# Minibinder contacts on a DUF424 family protein from Desulfurococcaceae

## The target and its binding site

The target is a DUF424 family protein from Desulfurococcaceae; the sequence shown may be one domain of it.

Target sequence: MGSRVRVYVKRYEVQGEVVVAACDEDVLGLRLVDQEANVVLDIDPRFYKGDLVDIEKAVEVLSNATIGNIAGENIVRIAIDRGLVHPEAVLRVKGVPVAMFTRI

The site is mostly strand surface. Tyr12, Val14, Glu17 and Val19 lie beside Ile67, Asn69 and the Val98 to Thr102 strand, with Asn38 to Leu41 and Leu91 along one side. A short helix contributes Arg46, Phe47 and Tyr48, and loops add Gln15, Thr66, His86, Ala89 and Arg103.

The binder is an 83-residue helical minibinder whose first two helices cover this surface.

Starting design: EEKKETAKEILKELKKLIQEIIEEFAKKGEESDEFLNILFEMAQNLLISLIMIIEDDEDDEIEEVKREIKILKKLFKKELKEQ

Modelled complex:
């Protein structure tokens, strides 16, 4: 079933960093507001809407990132499984996980 | 040219701060608190803003991001002291 999961992936080569934005197809454009936690996360297509690819290809692109910024249950889960994202360093807003990672 | 050097320095500073925030999340595990969540969100929003400013070549907004990064760093240091 994972073979049909699609992920938006956008790569930015900026100032010596490789920044990769990725999000599950179904979370693009969502505005996530948790007033109790005083957190607002906007999955903005300007930042996240890149190529729509199979999740395995998205992970491959993410594995080359020096800074990663990802949103959605599927891409966050596989990024954790592949050791890119620390499982404790995930913020959930309205049930949607978001995560960042850096590579030193 | 000066703008490129400024953006590079700001991005390096933000990357370091993101890593420190991630490390604090990892250290606290299930005990992470609302304030740490807010700092994570601030860092994420600043990263997005900075990348969009660089991509759109919007120089006059870069100083505001620099100020906000300093605020985030100050808030993070306060969080660490209170723990």
């Amino acid at each position: 079933m994972g073979s049909r999961v699609r992920v938006y992936v956008k790569r930015y080569e900026v100032q010596g960093e490789v920044v990769v934005a990725a999000c599950d197809e179904d979370v693009l454009g969502l505005r996530l507001v948790d007033q109790e936690a005083n957190v607002v996360l906007d999955i903005d297509p300007r930042f996240y809407k890149g190529d729509l690819v199979d999740i395995e290809k998205a992970v491959e692109v993410l594995s080359n990132a020096t800074i990663g910024n990802i949103a959605g249950e599927n891409i966050v889960r596989i990024a954790i499984d592949r050791g890119l994202v620390h499982p404790e360093a995930v913020l959930r807003v309205k049930g949607v996980p978001v995560a960042m990672f850096t590579r030193i | 040219e000066e703008k490129k050097e400024t953006a590079k320095e700001i991005l390096k500073e933000l990357k370091k701060l993101i890593q420190e925030i991630i490390e604090e999340f990892a250290k606290k595990g299930e005990e992470s608190d609302e304030f740490l969540n807010i700092l994570f969100e601030m860092a994420q929003n600043l990263l997005i803003s900075l990348i969009m400013i660089i991509e759109d070549d919007e120089d006059d907004e870069i100083e505001e991001v620099k100020r906000e990064i300093k605020i985030l760093k100050k808030l993070f240091k306060k969080e660490l002291k209170e723990q």

Every structure and every binding outcome here is computed from a modelled interface; none is measured. Each round mutates the parent sequence, the best design so far, and a variant replaces it only if its predicted binding is stronger.

## Helix 1 at Glu17 and helix 2 at Tyr12

For the K15T/I22F/A26N/I48G variant, we'd expect binding to be far weaker than the parent sequence's. In the parent, helix 1 places Lys15 in a salt bridge with target Glu17, Ile22 on Met100 and Phe101, and Ala26 on His86, while Ile48 of helix 2 meets Phe47. The variant's placement is too uncertain to compare contacts. Threonine's lack of positive charge opposite Glu17 may contribute, but the four mutations are not separated.

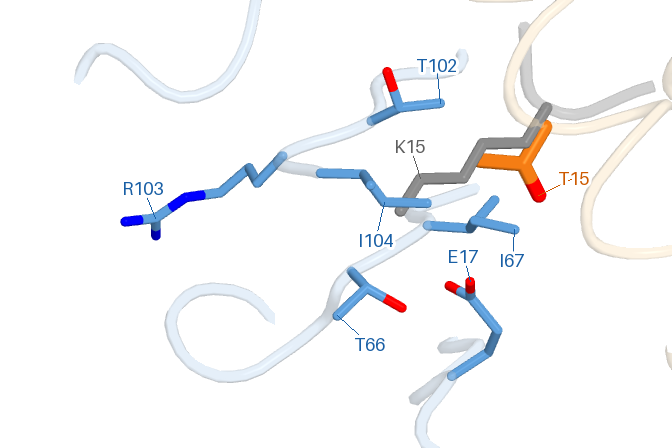
K15T, with the old side chain gray, the new one orange, and target residues including Glu17, Ile67 and Thr102 blue. Only one of the repeated predictions is pictured each time, with dashes for its possible hydrogen bonds; the description keeps to bonds found in a majority of the models.

Variant K4E/E55M -> predicted affinity parity. Residue 4, on helix 1, makes only marginal contact with target Gln15 in either form. On helix 2, Met55 rests against Tyr12 as Glu55 does, presumably because the tyrosine ring can accept a nonpolar neighbor.

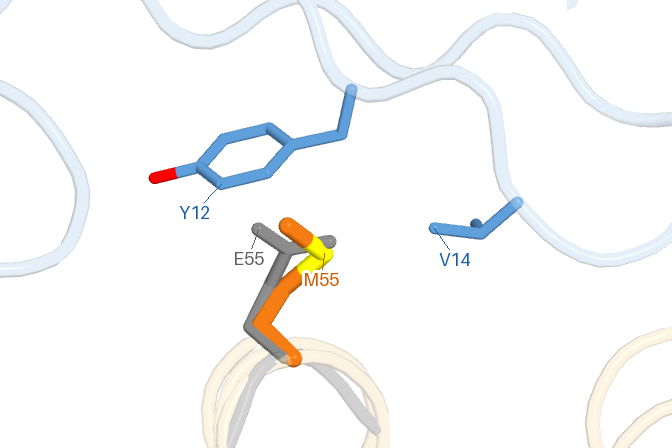
E55M beside target residues Tyr12 and Val14.

I18V/N45W/M52F/E55Y is a predicted loss for binding. Val18 keeps the helix 1 contacts with Met100 and Thr102. On helix 2, Trp45 finds no lasting partner, and Phe52 keeps Arg46 and Phe47 but gives up Tyr12. Tyr55 stays on Tyr12 and its side chain adds a hydrogen bond to the backbone of Glu13. With several contacts gained elsewhere too, the interface does not clearly explain the loss.

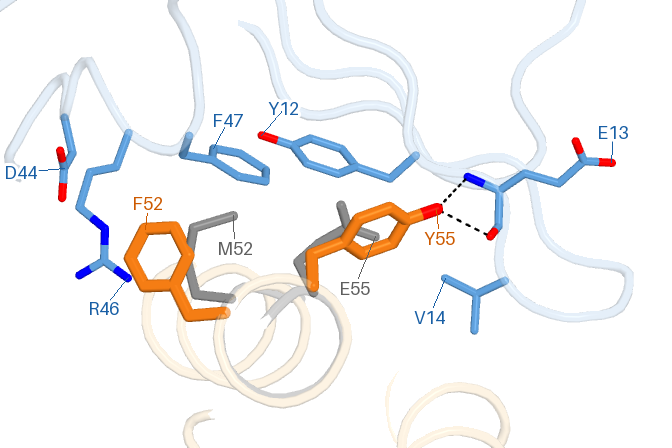
M52F and E55Y near target residues Tyr12, Glu13, Arg46 and Phe47.

A7G/K15F/A26S/F40R leaves the predicted hold of the binder on the target, versus the parent sequence, much looser. On helix 1, Phe15 keeps Glu17, Thr66 and Ile67 and reaches Val19, but the salt bridge and the hydrogen bond to the Arg103 backbone disappear. Gly7 loses Gln15, and Ser26 has only marginal contacts around His86. On helix 2, Phe40 covers Leu91, Val98, Ala99 and Met100; Arg40 retains only Leu91. A charged side chain probably suits that nonpolar patch poorly, though the mutations arrive together.

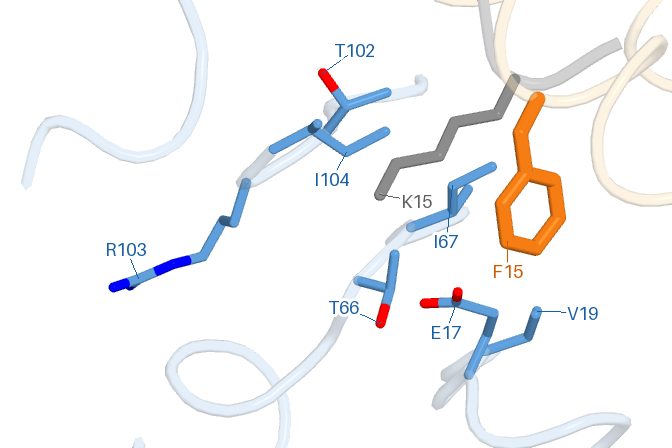
K15F near target residues Glu17, Val19, Ile67 and Arg103.

## Helix 2 along Val39, Val40 and Leu91

For the E41A/A43R variant, we'd expect binding to be far weaker than the parent sequence's. Glu41 touches Val39, Val40 and Leu41, and its side chain hydrogen-bonds to the Val40 backbone. Ala41 loses that bond and the Val40 contact. Arg43 settles against Met100, which Phe40 no longer touches. A positive charge beside nonpolar Met100 may be unfavorable, but the two mutations are not tested apart.

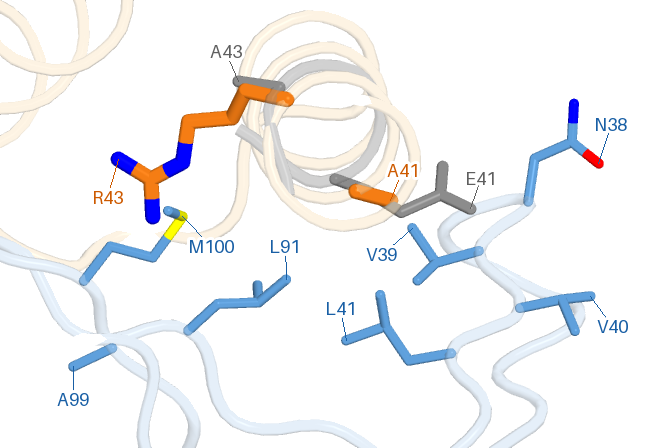
E41A and A43R near target residues Val39, Val40, Leu41 and Met100.

Variant F40W/I48Q -> predicted affinity parity. Trp40 exchanges Val98 for Ala89 while keeping Leu91, Ala99 and Met100, and Gln48 stays on Phe47. Tryptophan is also large and aromatic, which likely lets it fill phenylalanine's role.

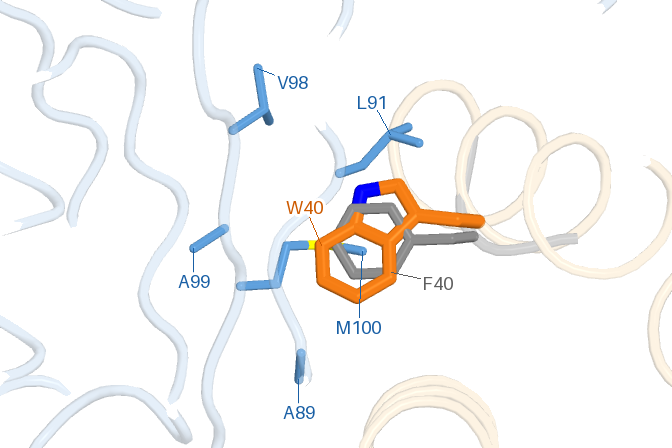
F40W near target residues Ala89, Leu91, Val98 and Met100.

## Helix 1 at Met100 and helix 2 at Phe47

I18M/F25M/A26V/E30Q is predicted to be binding-neutral. The three helix 1 replacements keep their partners: Met18 on Met100 and Thr102, Met25 on Ala89, Val26 on His86. All three remain nonpolar, a plausible reason for the tolerance. In the loop after helix 1, the backbone of Gln30 gains a hydrogen bond to Glu88, while Gln44 loses its hydrogen bond to Tyr48 and its packing against Asn69.

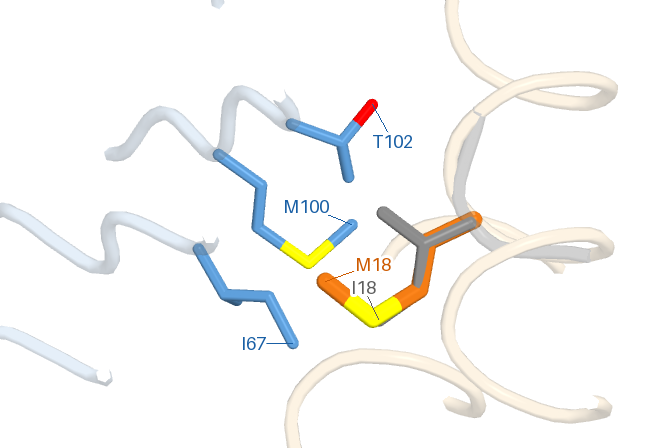
I18M near target residues Ile67, Met100 and Thr102.

E1S/I51T leaves the predicted hold of the binder on the target, versus the parent sequence, tighter, and it becomes the new parent. Residue 1 has no lasting target contact before or after. On helix 2, Thr51 keeps all of Ile51's partners: Tyr12, Val19 and Phe47. Ile22 gains Ala89, Leu47 gains Asn69 and Ile54 gains Gln15, while Glu41 loses Leu41. These small shifts do not establish a cause, and neither mutation is isolated.

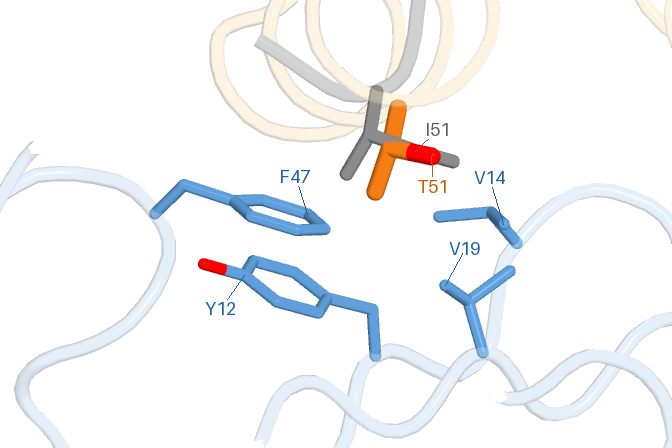
I51T near target residues Tyr12, Val14, Val19 and Phe47.

## Helix 2 from Asn38 to Asn69

For the I38R/Q44S variant, we'd expect binding to be on par with the parent sequence's. Arg38 turns a marginal contact into a side-chain hydrogen bond to the Asn38 backbone. Ser44 loses the hydrogen bond to Tyr48 but keeps the one to Asn69 and the contact with Met100. Serine is small yet polar, which may be enough here.

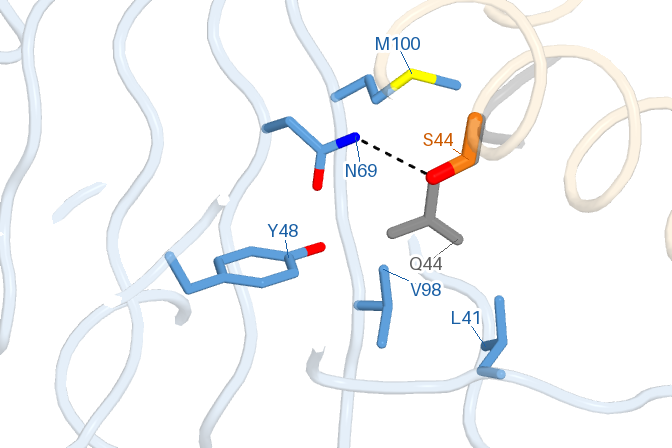
Q44S near target residues Tyr48, Asn69 and Met100.

Variant A7K/E41S/M52Q/E55W -> predicted affinity parity. Lys7 stays on Gln15. Ser41 gives up Val39, Val40 and the backbone hydrogen bond, touching Leu41 instead. Gln52 keeps Arg46 and Phe47 and adds hydrogen bonds to Tyr12 and to the Arg46 backbone. Trp55 covers Val14 as well as Tyr12, plausibly through its larger aromatic surface.

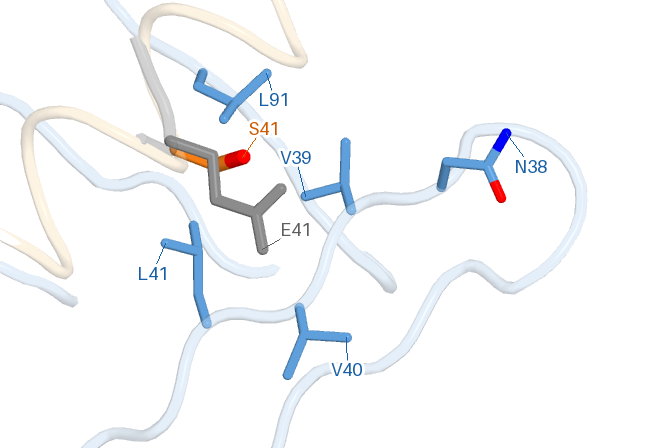
E41S near target residues Val39, Val40 and Leu41.

F35E/I38R is predicted to be binding-neutral. Residue 35 has no lasting target contact in either form, so the new charge probably costs little at the interface. Arg38 remains marginal, now near Asn38 alone, without a hydrogen bond.

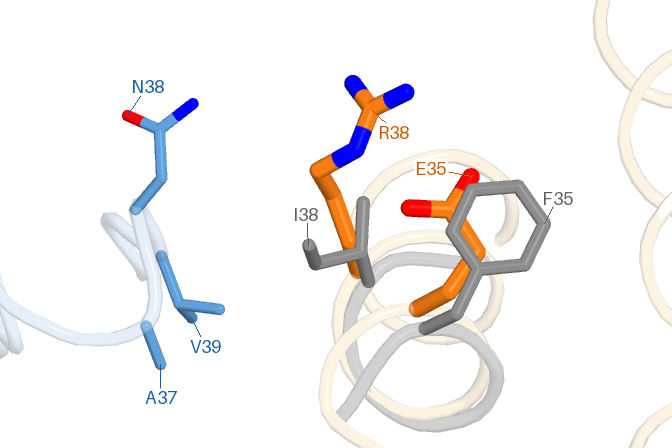
I38R and F35E near target residues Ala37, Asn38 and Val39.

## Helix 1 from Val14 to Phe101

I22E/L47M leaves the predicted hold of the binder on the target, versus the parent sequence, looser. Ile22 touches Ala89, Met100 and Phe101; Glu22 keeps only Phe101. On helix 2, Met47 keeps Ile67 but loses Asn69. Hydrogen bonds from Gln19 to Thr102 and from Gln44 to Asn69 also vanish. Placing a charge among nonpolar residues is a likely contributor, though L47M is not ruled out.

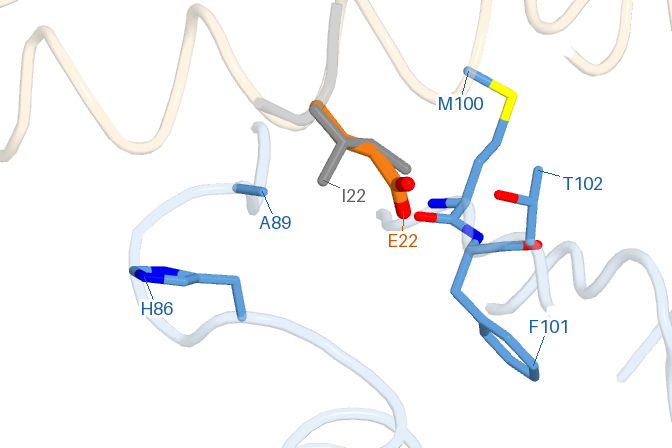
I22E near target residues Ala89, Met100 and Phe101.

For the K4E/L11M variant, we'd expect binding to be on par with the parent sequence's. Glu4 is as marginal as Lys4. Met11 holds the same partners as Leu11, Val14 and Glu17, probably because both side chains are nonpolar and similar in size.

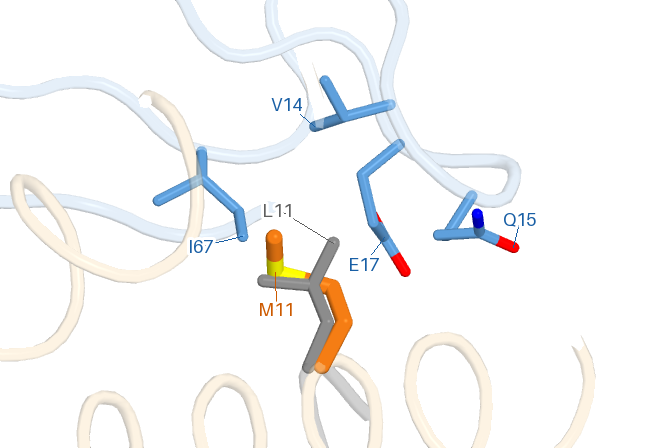
L11M near target residues Val14, Gln15, Glu17 and Ile67.

Variant T6L/E41S/I48T/T51V -> predicted affinity parity. Leu6 points at no target residue, as Thr6 does. Ser41 again trades Val39, Val40 and the backbone hydrogen bond for Leu41. Thr48 stays on Phe47, and Val51 keeps Tyr12, Val19 and Phe47, consistent with valine and threonine being close in size.

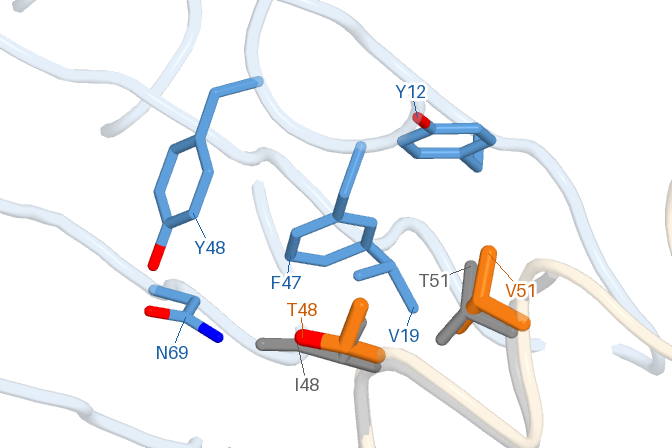
T51V and I48T near target residues Tyr12, Val19 and Phe47.

K15H/Q44F is predicted to be binding-neutral. His15 replaces the salt bridge with a hydrogen bond to Glu17 and loses the bond to the Arg103 backbone, but still touches Glu17, Thr66, Ile67 and Thr102. Phe44 gives up hydrogen bonds to Tyr48 and Asn69 while covering Leu41, Asn69, Val98 and Met100. That added nonpolar contact may offset the lost polar ones.

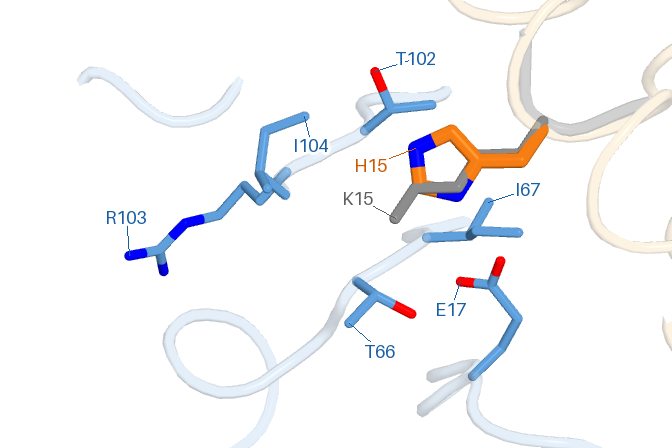
K15H near target residues Glu17, Thr66, Ile67 and Arg103.

Q19M/I22V leaves the predicted hold of the binder on the target, versus the parent sequence, as it was. Met19 loses the hydrogen bond to Thr102, and Val22 keeps Met100 but not Ala89 or Phe101. Elsewhere, Phe25 gains Leu91 and Met52 gains Tyr12. Valine is shorter but still nonpolar, which may explain why the trim is tolerated.

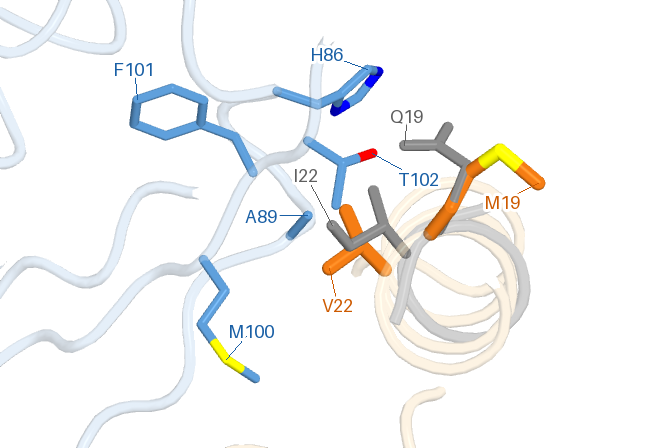
I22V and Q19M near target residues Ala89, Met100 and Thr102.

For the I22V/F25M/Q44S/E63P variant, we'd expect binding to be stronger than the parent sequence's, and it becomes the new parent. Val22 has only marginal contact with Ala89 and Met100, and Met25 stays on Ala89. Ser44 keeps Met100 and the hydrogen bond to Asn69 but loses the one to Tyr48. Residue 63, on helix 3, does not meet the target in either form. Leu47 gains Val19 and Glu41 gains Leu41, yet other contacts are lost, so the interface does not explain the gain or identify which mutation matters.

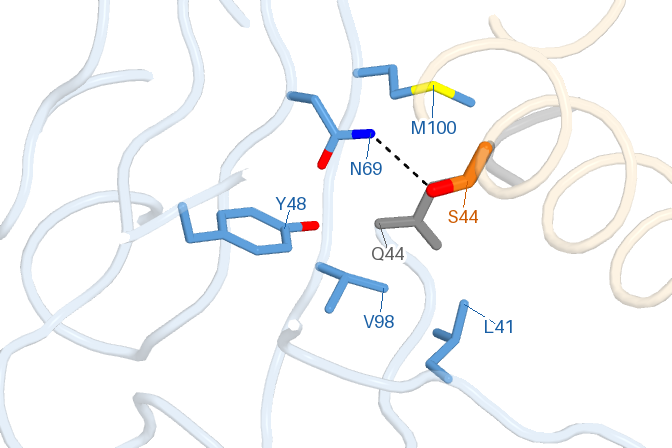
Q44S near target residues Leu41, Tyr48, Asn69 and Met100.

## The Val14 and Glu17 end of helix 1

Variant L11M/I38R -> predicted affinity parity. Met11 keeps Glu17 but loses Val14, while Ala7 gains Gln15. Arg38 is as marginal as Ile38. Methionine's nonpolar character probably still suits this spot.

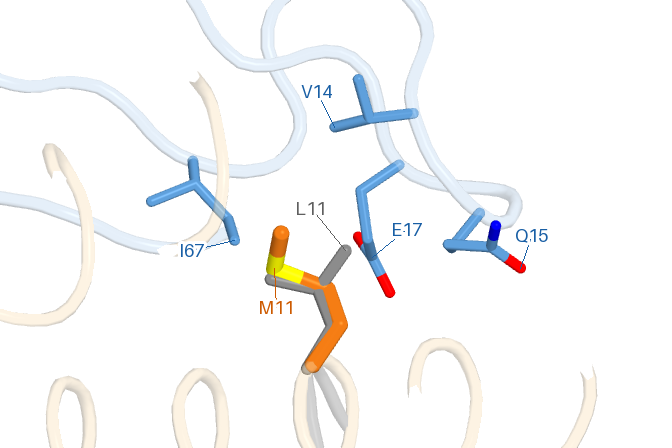
L11M near target residues Val14, Gln15 and Glu17.

L11N/Q19S/A26L/E55D is a large predicted loss for binding. The parent has Leu11 on Val14 and Glu17, Gln19 on Thr102, Ala26 on His86 and Glu55 on Tyr12. The model gives no reliable placement for the variant, so its contacts cannot be read. Polar asparagine in place of leucine beside Val14 may contribute, but the four mutations are not separated.

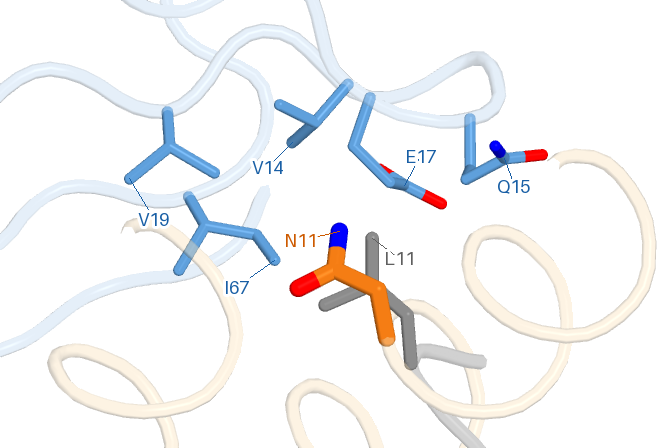
L11N, laid onto the earlier design's pose, near target residues Val14, Glu17 and Ile67.

## The final design

The best design overall is the parent sequence from the I22V/F25M/Q44S/E63P round, which also carries E1S/I51T. Its predicted binding is far stronger than the starting design's.

Final design: SEKKETAKEILKELKKLIQEIVEEMAKKGEESDEFLNILFEMASNLLISLTMIIEDDEDDEIPEVKREIKILKKLFKKELKEQ

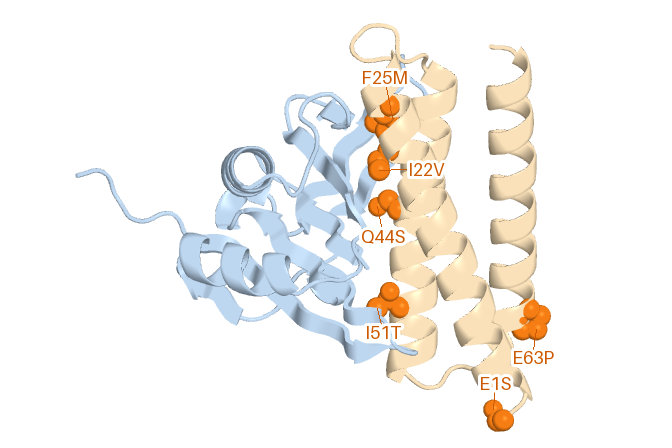
The whole final complex, target pale blue and binder pale orange, with side chains that differ from the start as orange spheres.

## What this target wants from a binder

On helix 1, the predictions favor a residue at 15 that can pair with Glu17: lysine is retained and histidine is tolerated, while threonine and phenylalanine appear only in much weaker combinations. Position 11 accepts leucine or methionine beside Val14 and Glu17. Position 22 accepts isoleucine or valine; glutamate there coincides with a loss.

On helix 2, position 40 wants a large aromatic, phenylalanine or tryptophan, over Leu91, Ala99 and Met100. Position 51 takes threonine or valine against Tyr12 and Phe47. Position 44 is permissive, accepting glutamine, serine or phenylalanine near Asn69 and Met100. Glutamate 41 hydrogen-bonds to the Val40 backbone, yet serine is tolerated twice, so that bond does not look essential.

The main thing to avoid is charge against the nonpolar Leu91 to Met100 surface, as with arginine at 40 or 43 or glutamate at 22. That lesson stays provisional, because each of those mutations is tested only alongside others.